The target is a phospholipase D from the Bacteroidota/Chlorobiota group, possibly a single domain of it: MEQISKAYFSPGDDCFNAVKQYLENAKTSLQICVFTISDNRISEIIKDLYHGGIDLRIITDNDKRFDEGSDIESLLKTGVRIKADDSNQHMHHKFAIIDNKIVLTGSFNWTRSASKVNYENMLVINHINTVNQYIIEFEKLWNKFNHISLNNNIKS

The starting design is a 64-residue minibinder: MRRKPRNEWTREELERDALTQAAQLANAKVQMAAQNWGGSEEELARLFYRWFEEHLENIRKEDA

Predicted complex (target, then binder):
């Protein structure tokens, strides 16, 4: 597999375009661990992947799902499995794992403001040991956190 | 070729996927452990089976 180690920056569209490109090329699985998801362009890609049979799991922040413009409720309505922590601590990660081979990580939330006004960074990497570290982190959180539901209660 | 959405999967498809996921995670843990492994290959194989069984149990509970 060709080595990937590429950085992207905002403001501007470079981080968004990279997220779009890598998500659209997913073939088998997608684990998303992102603090805020409110850019509906990305959420529509996620829905398309779900309907295309991608094994899709999302961890997000418990508080941020209720923010104006959040796409979490629409993703739940689609049938995507979503978990969040039920504590007063924030899940502040911003990473995704694609096909268990590629990681996107950095400061870039999946929001329009992260592209338009914020100074953000994102690294895309496929180094196997690093990818394994993110896989282990995601599964630790997935097994610890609870499913969220449309009735605003966290249930397991 | 596109697969159907997960909510339309049969119990057989869910089980096949669970076995695949558990093996992938157990292998990821073994690869990390092997980097500075001071034990035997037999001990590492036992860790793989332990991690595989734990993850499989967790996935099955999620899918139940």
């Amino acid at each position: 597999m060709e080595q990937i180690s590429k950085a992207y920056f905002s403001p501007g569209d470079d981080c968004f375009n990279a997220v779009k490109q890598y998500l659209e090329n997913a073939k088998t699985s997608l684990q998303i661990c992102v603090f805020t998801i409110s850019d509906n362009r990305i959420s529509e890609i996620i829905k398309d992947l779900y309907h295309g049979g991608i094994d899709l799991r999302i961890i997000t922040d418990n508080d941020k799902r209720f923010d104006e413009g959040s796409d979490i409720e629409s993703l739940l309505k689609t049938g995507v499995r979503i978990k969040a922590d039920d504590s007063n601590q924030h899940m502040h990660h911003k990473f995704a794992i694609i096909d268990n081979k590629i990681v996107l990580t950095g400061s870039f939330n999946w929001t329009r403001s992260a592209s338009k006004v914020n100074y953000e960074n994102m690294l895309v990497i496929n180094h196997i040991n690093t990818v394994n570290q993110y896989i282990i982190e995601f599964e630790k959180l997935w097994n610890k956190f609870n499913h969220i539901s449309l009735n605003n209660n966290i249930k397991s | 070729m596109r697969r159907k959405p997960r909510n339309e999967w049969t119990r057989e498809e869910l089980e096949r996927d669970a076995l695949t996921q558990a093996a992938q995670l157990a292998n990821a843990k073994v690869q990390m452990a092997a980097q500075n492994w001071g034990g035997s290959e037999e001990e590492l194989a036992r860790l793989f089976y332990r991690w595989f069984e734990e993850h499989l149990e967790n996935i099955r509970k999620e899918d139940a």

All structures and binding outcomes here are computational predictions, and none has been measured experimentally.

The first design applies R3E+P5I+D17N+E62R to the starting binder, the initial reference. Binder R3 grazes the target around G53, P5 rests against target Y50 and H51, D17 lies near target D55, and E62 forms a salt bridge with target K83. The mutations are predicted to diminish binding. No reliable pose emerges, although an arginine facing K83 would plausibly turn attraction into repulsion.

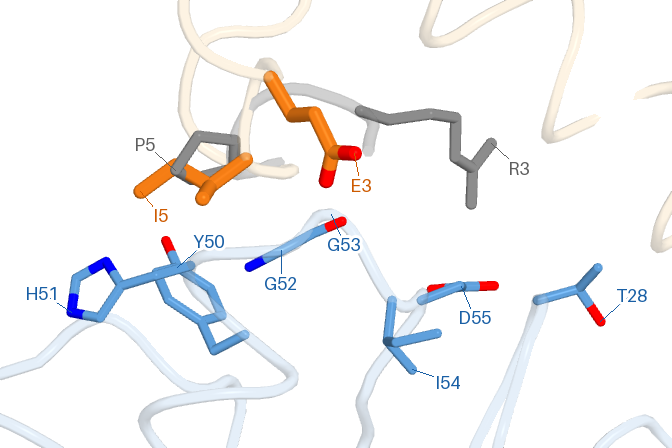
R3E and P5I overlaid on the reference pose near target Y50, H51 and G53, with old side chains gray, new ones orange and target residues blue. These views use one predicted model apiece and draw its polar contacts as dashes; the text counts only contacts that most of the models share.

R2E+L25M+Q31A+Q35M alters the non-contacting R2 and three residues in binder helix 1: L25 contacts target I136 and E139, while Q31 and Q35 hydrogen-bond to target N132 and N129, respectively. Predicted binding diminishes. The pose is uncertain, and losing both amide side chains may contribute.

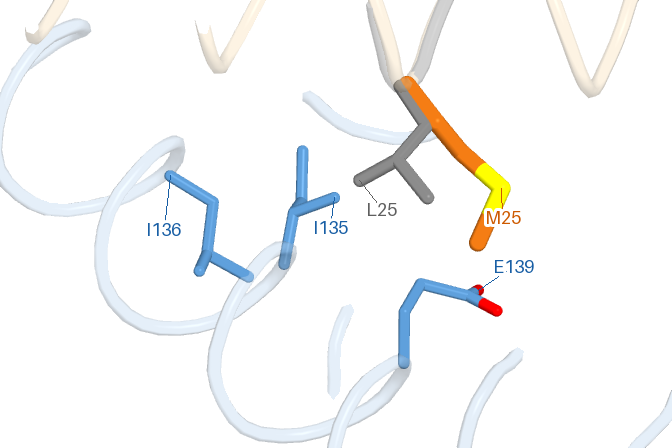
L25M overlaid on the reference pose beside target I135, I136 and E139.

R3K+R6D+D17G+N58L changes R3 and D17 along with R6, which pairs with target D55 and lies against target R81, and N58, which touches target N143. This set is predicted to diminish binding. The binder cannot be placed confidently; one possible cause is that D6 swaps a salt bridge to D55 for a like charge.

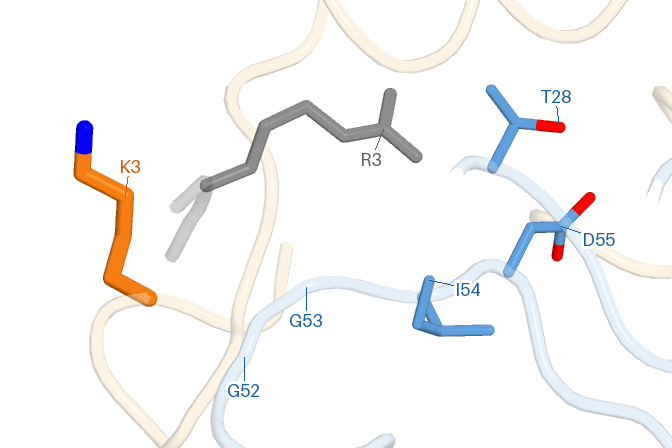
R3K overlaid on the reference pose near target T28, G53 and D55.

D17S alone replaces the carboxylate next to target D55. It is predicted to boost binding greatly and becomes the reference. S17 hydrogen-bonds to D55 and binder W9 settles against that residue, while P5 loses target H51. A small hydroxyl donor probably converts repulsion into a favorable contact. The earlier asparagine and glycine also removed the charge, but other mutations obscure their effects.

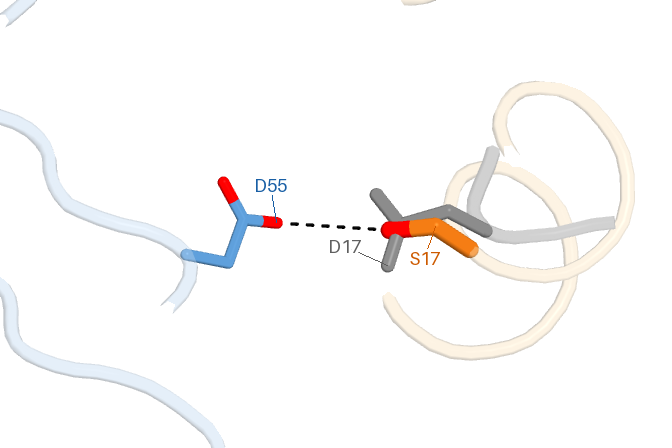
D17S beside target D55.

In R6F+Q21R+M32V+N58A, the outgoing R6 pairs with target D55, and Q21 only skims target D55, R57 and E139. M32 covers target N129, N132, Q133 and I136, and N58 now just brushes target N143. The combination is predicted to boost binding and is carried forward. F6 lies against target Y50 and R81, while R21 forms a salt bridge with E139 despite the nearby positive R57 and R81. V32 retains N132 and I136, A58 makes no stable contact, and Q31 loses its hydrogen bond. Aromatic packing and the new ion pair may outweigh the losses, but neither is tested alone.

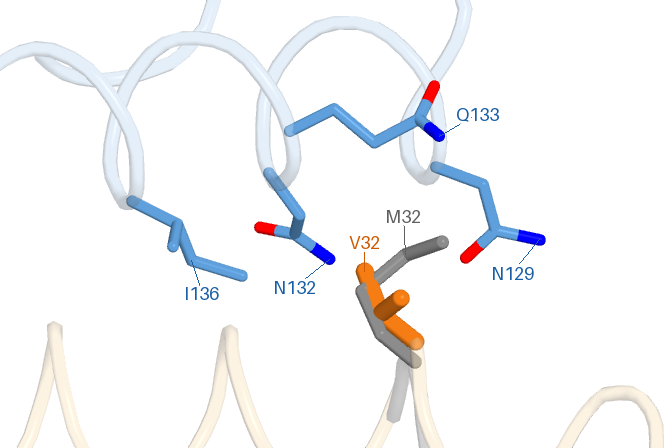
M32V beside target N129, N132, Q133 and I136.

F6E+N7Y+Q35I replaces the ring against target Y50 and R81, the asparagine hydrogen-bonded to Y50, and the glutamine resting on target N129. Binding is predicted to diminish sharply. The pose is unresolved, possibly because the binder's N-terminal loop loses its hold around Y50.

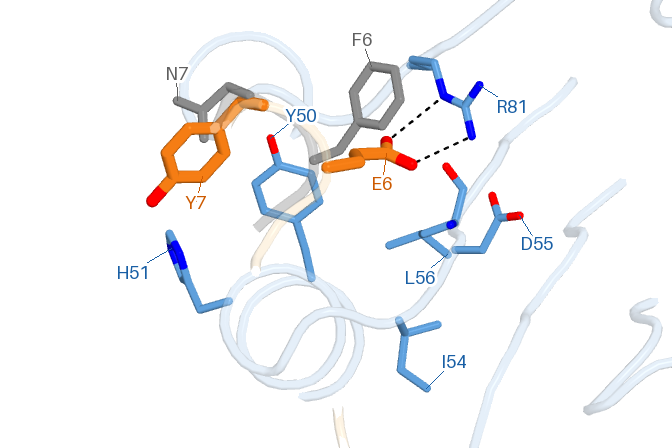
F6E and N7Y near target Y50, H51 and R81.

P5M+A28K+Q31H acts on P5, against target Y50; A28, against target N132 and I136; and Q31, at the fringe of target N129 and N132. The prediction is for greatly diminished binding. No dependable pose results, and a long, charged lysine may fit poorly where alanine sat.

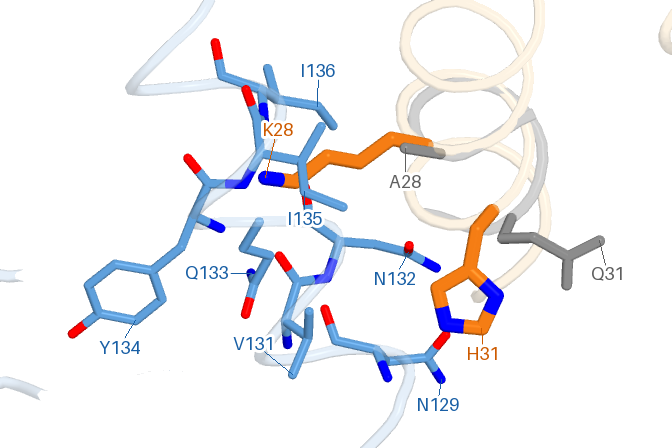
A28K and Q31H overlaid on the reference pose near target N129, N132 and I136.

E8Q+Q24T+E62D changes the non-contacting E8, the Q24 that hydrogen-bonds to target N100, and the E62 that engages target K83, W142 and H147. Predicted to boost binding, this design becomes the reference. Q8 stays free, and T24 nestles against target N100 and I135. D62 preserves the salt bridge and hydrogen bonds and adds packing against H147. Binder L25 gains I135, while V32 loses target N132. The shorter side chains may allow a closer fit.

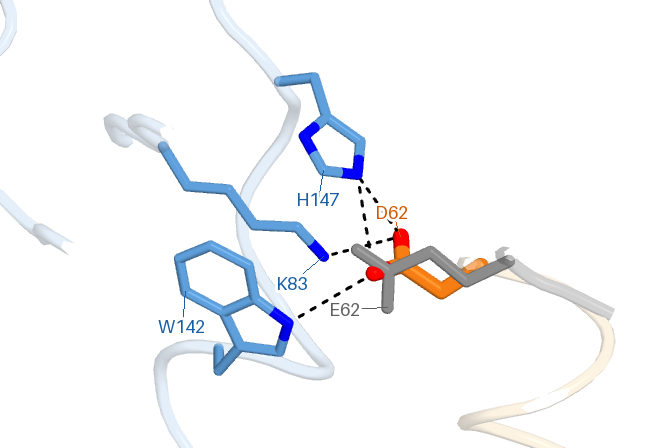
E62D beside target K83, W142 and H147.

R3Y+L25M+A28V+D62E enlarges L25 and A28, both against target I136, restores glutamate opposite target K83, and replaces the loosely engaged R3. It is predicted to diminish binding substantially. Yet M25 and E62 keep their predecessors' partners, V28 adds target I135, and Q31 regains its hydrogen bond. The contacts do not explain the decline.

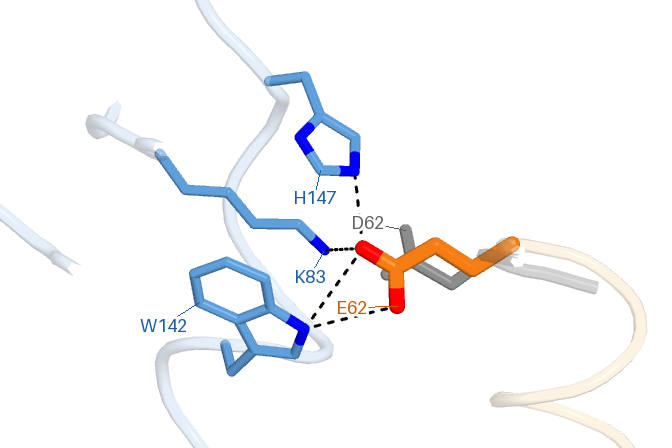
D62E beside target K83, W142 and H147.

R3N+P5N+R21E replaces R3 near target G53, P5 against target Y50, and R21 against target R57. A large drop in binding is predicted, with no trustworthy pose. Glutamate might seem suited to R57, but it would also approach the acidic target residues D55 and E139.

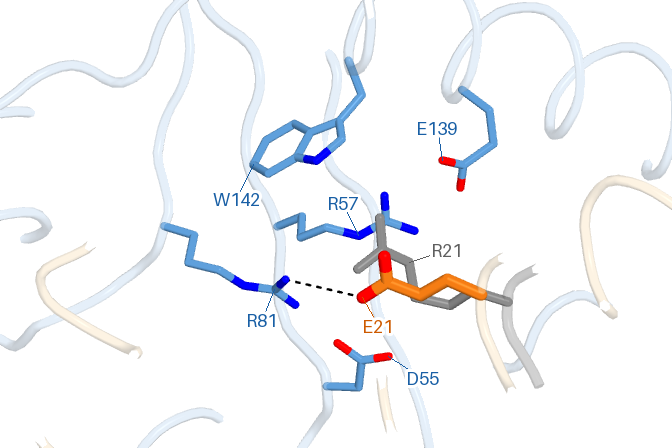
R21E among target D55, R57, R81, E139 and W142.

R3L+W9R+Q31A+N36D changes W9, which lies against target D55, along with the peripheral R3 and Q31 and the non-contacting N36. These mutations are predicted to diminish binding markedly. R9 hydrogen-bonds to the backbone of target G53, S17 loses its bond to D55, and L25 loses target I135. The tryptophan may help hold the arrangement around D55.

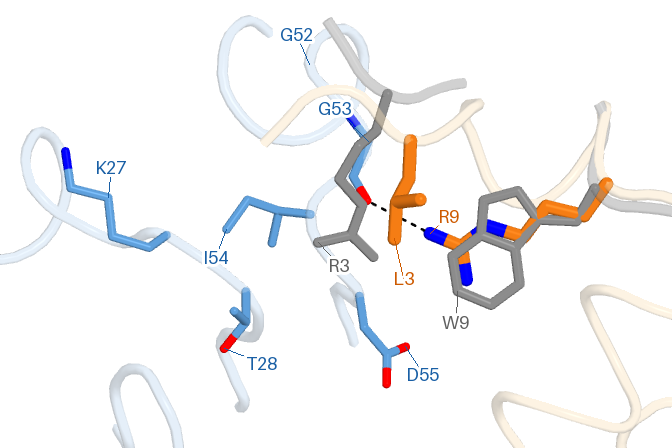
R3L and W9R near target G52, G53 and D55.

R3V+P5F+Q35M again alters R3, together with the proline on target Y50 and the glutamine now hydrogen-bonded to target N129. Predicted binding diminishes steeply. The pose shifts: F5 only grazes target G79, F6 and N7 both lose Y50, and M35 touches N129 without a hydrogen bond. Proline's rigidity may help position the loop.

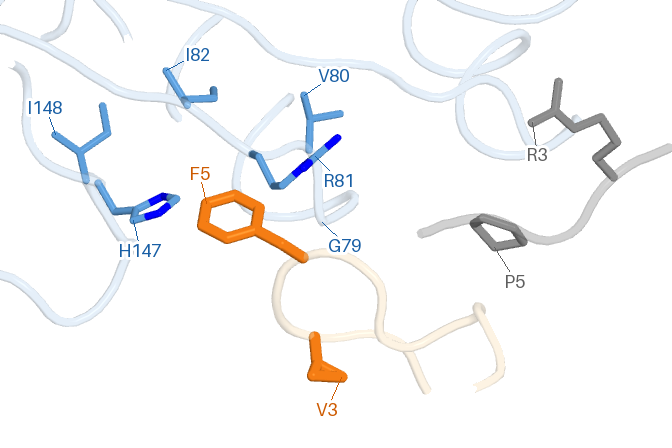
P5F and R3V near target G79, R81 and H147, with the old binder overlaid on the new pose.

L19I+Q31G+A45L+I59A involves no firm target contact, although Q31 skirts target N129 and N132. The design is predicted to diminish binding severely. Its placement is uncertain; a helical glycine and altered hydrophobic side chains could destabilize the binder's own fold.

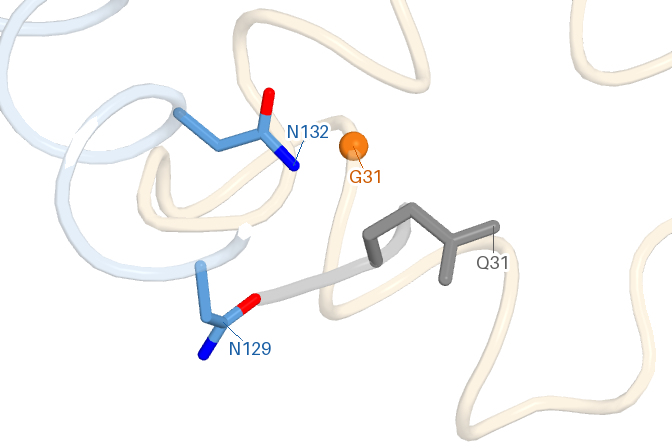
Q31G overlaid on the reference pose near target N129 and N132.

R3K+A28L+Q35Y+A58E enlarges A28, against target N132 and I136, and Q35, bonded to target N129, and changes the marginal contacts R3 and A58. The predicted result is strongly diminished binding. No convincing pose is found, perhaps because the added bulk crowds the opposing helices.

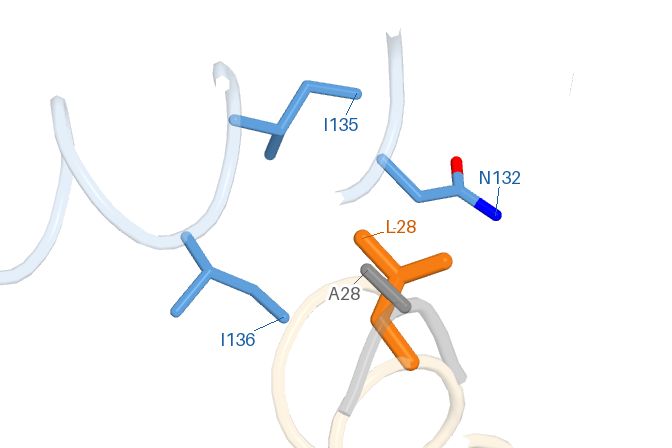
A28L beside target N132, I135 and I136.

R2Q+R21K+A28F+K29R replaces R2 at the edge of target H51 and G52, R21 against target R57, and A28 and K29 against target I136. Binding is predicted to diminish greatly. The pose is again unreliable, and the phenyl ring at position 28 is a plausible, though unisolated, obstruction.

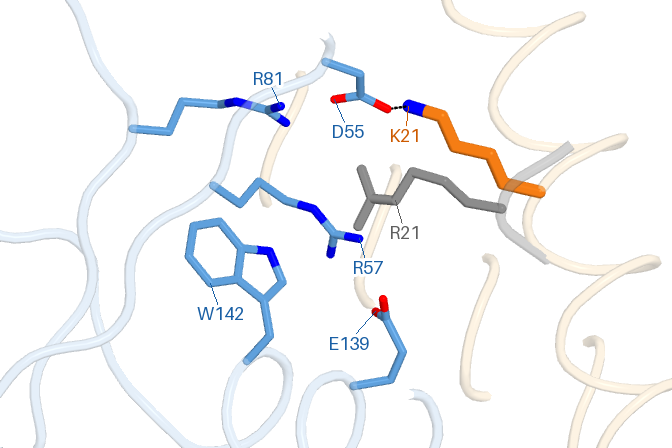
R21K among target D55, R57, R81, E139 and W142.

L25V shortens a side chain that contacts target I135, I136 and E139. This mutation is predicted to boost binding and joins the reference. V25 retains only E139, but A28 gains I135 and P5 recovers target H51. The smaller residue may let the binder seat more closely, consistent with the poorer designs containing methionine here.

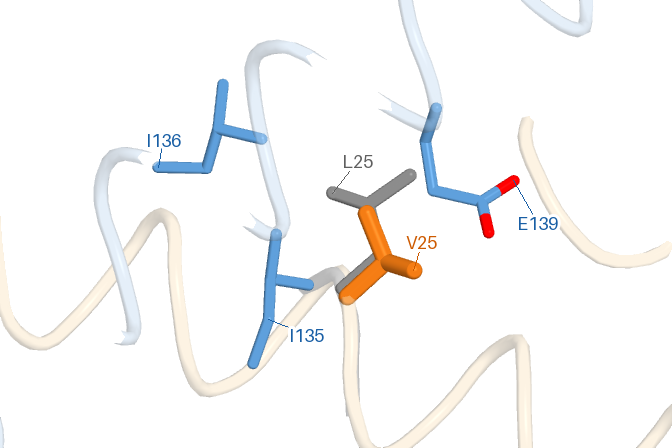
L25V beside target I135, I136 and E139.

N7D changes a residue that holds target Y50 through a backbone hydrogen bond. Predicted binding is essentially unchanged, and the reference keeps N7. D7 preserves that bond and adds side-chain hydrogen bonding, whose benefit may be offset by the cost of desolvating a charge.

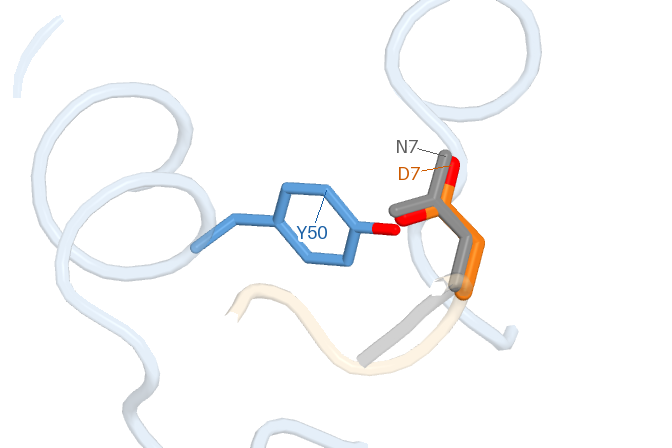
N7D beside target Y50.

R2S+P5G+F6Y+R21Q alters R2 near target G52, P5 and F6 on target Y50, and R21, paired with target E139. It is predicted to diminish binding. S2 disengages, G5 scarcely reaches Y50, and Y6 keeps target R81 but exchanges packing against Y50 for a backbone hydrogen bond. Q21 offers E139 only a hydrogen bond. Looser loop packing and the lost salt bridge may both contribute.

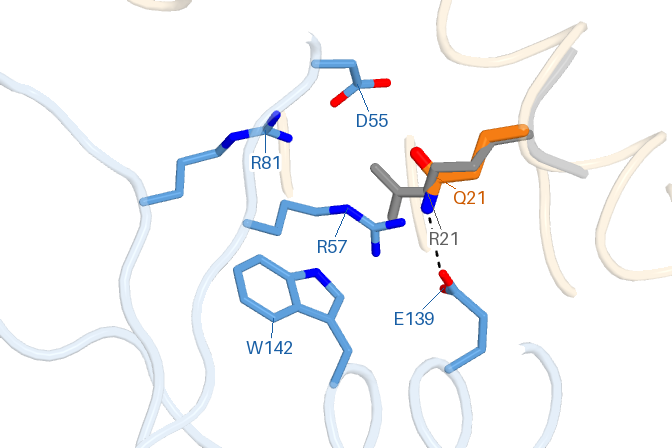
R21Q among target D55, R57, R81, E139 and W142.

The best design carries R6F+E8Q+D17S+Q21R+Q24T+L25V+M32V+N58A+E62D. It has a confidently modelled interface and is predicted to bind far better than the start: MRRKPFNQWTREELERSALTRAATVANAKVQVAAQNWGGSEEELARLFYRWFEEHLEAIRKDDA

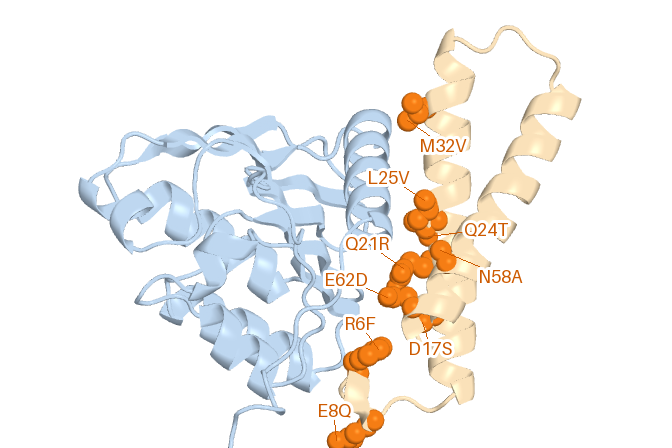
The final complex, with the target pale blue, the binder pale orange and side chains that differ from the start as orange spheres.

For this target, the predictions favor a small hydroxyl donor at binder position 17, facing target D55, and a compact valine at 25, beside target E139. These preferences rest on single mutations, whereas most others are inferred from combinations.

In the binder's loop, the predictions favor P5 and F6 against target Y50, asparagine or aspartate at 7, and W9 against target D55. Along helix 1, they favor R21 paired with target E139, small T24, A28 and V32 against target N100, N132, I135 and I136, and the polar Q35 at target N129. In helix 2, they favor a short acid at 62 for target K83, W142 and H147.

Changes to avoid, on the same predicted evidence, are acids at binder positions 6, 17 and 21, a positive charge at 62, anything larger than alanine at 28, and replacement of P5 or W9. Mutations that could disturb the binder's fold also warrant caution, even away from the interface.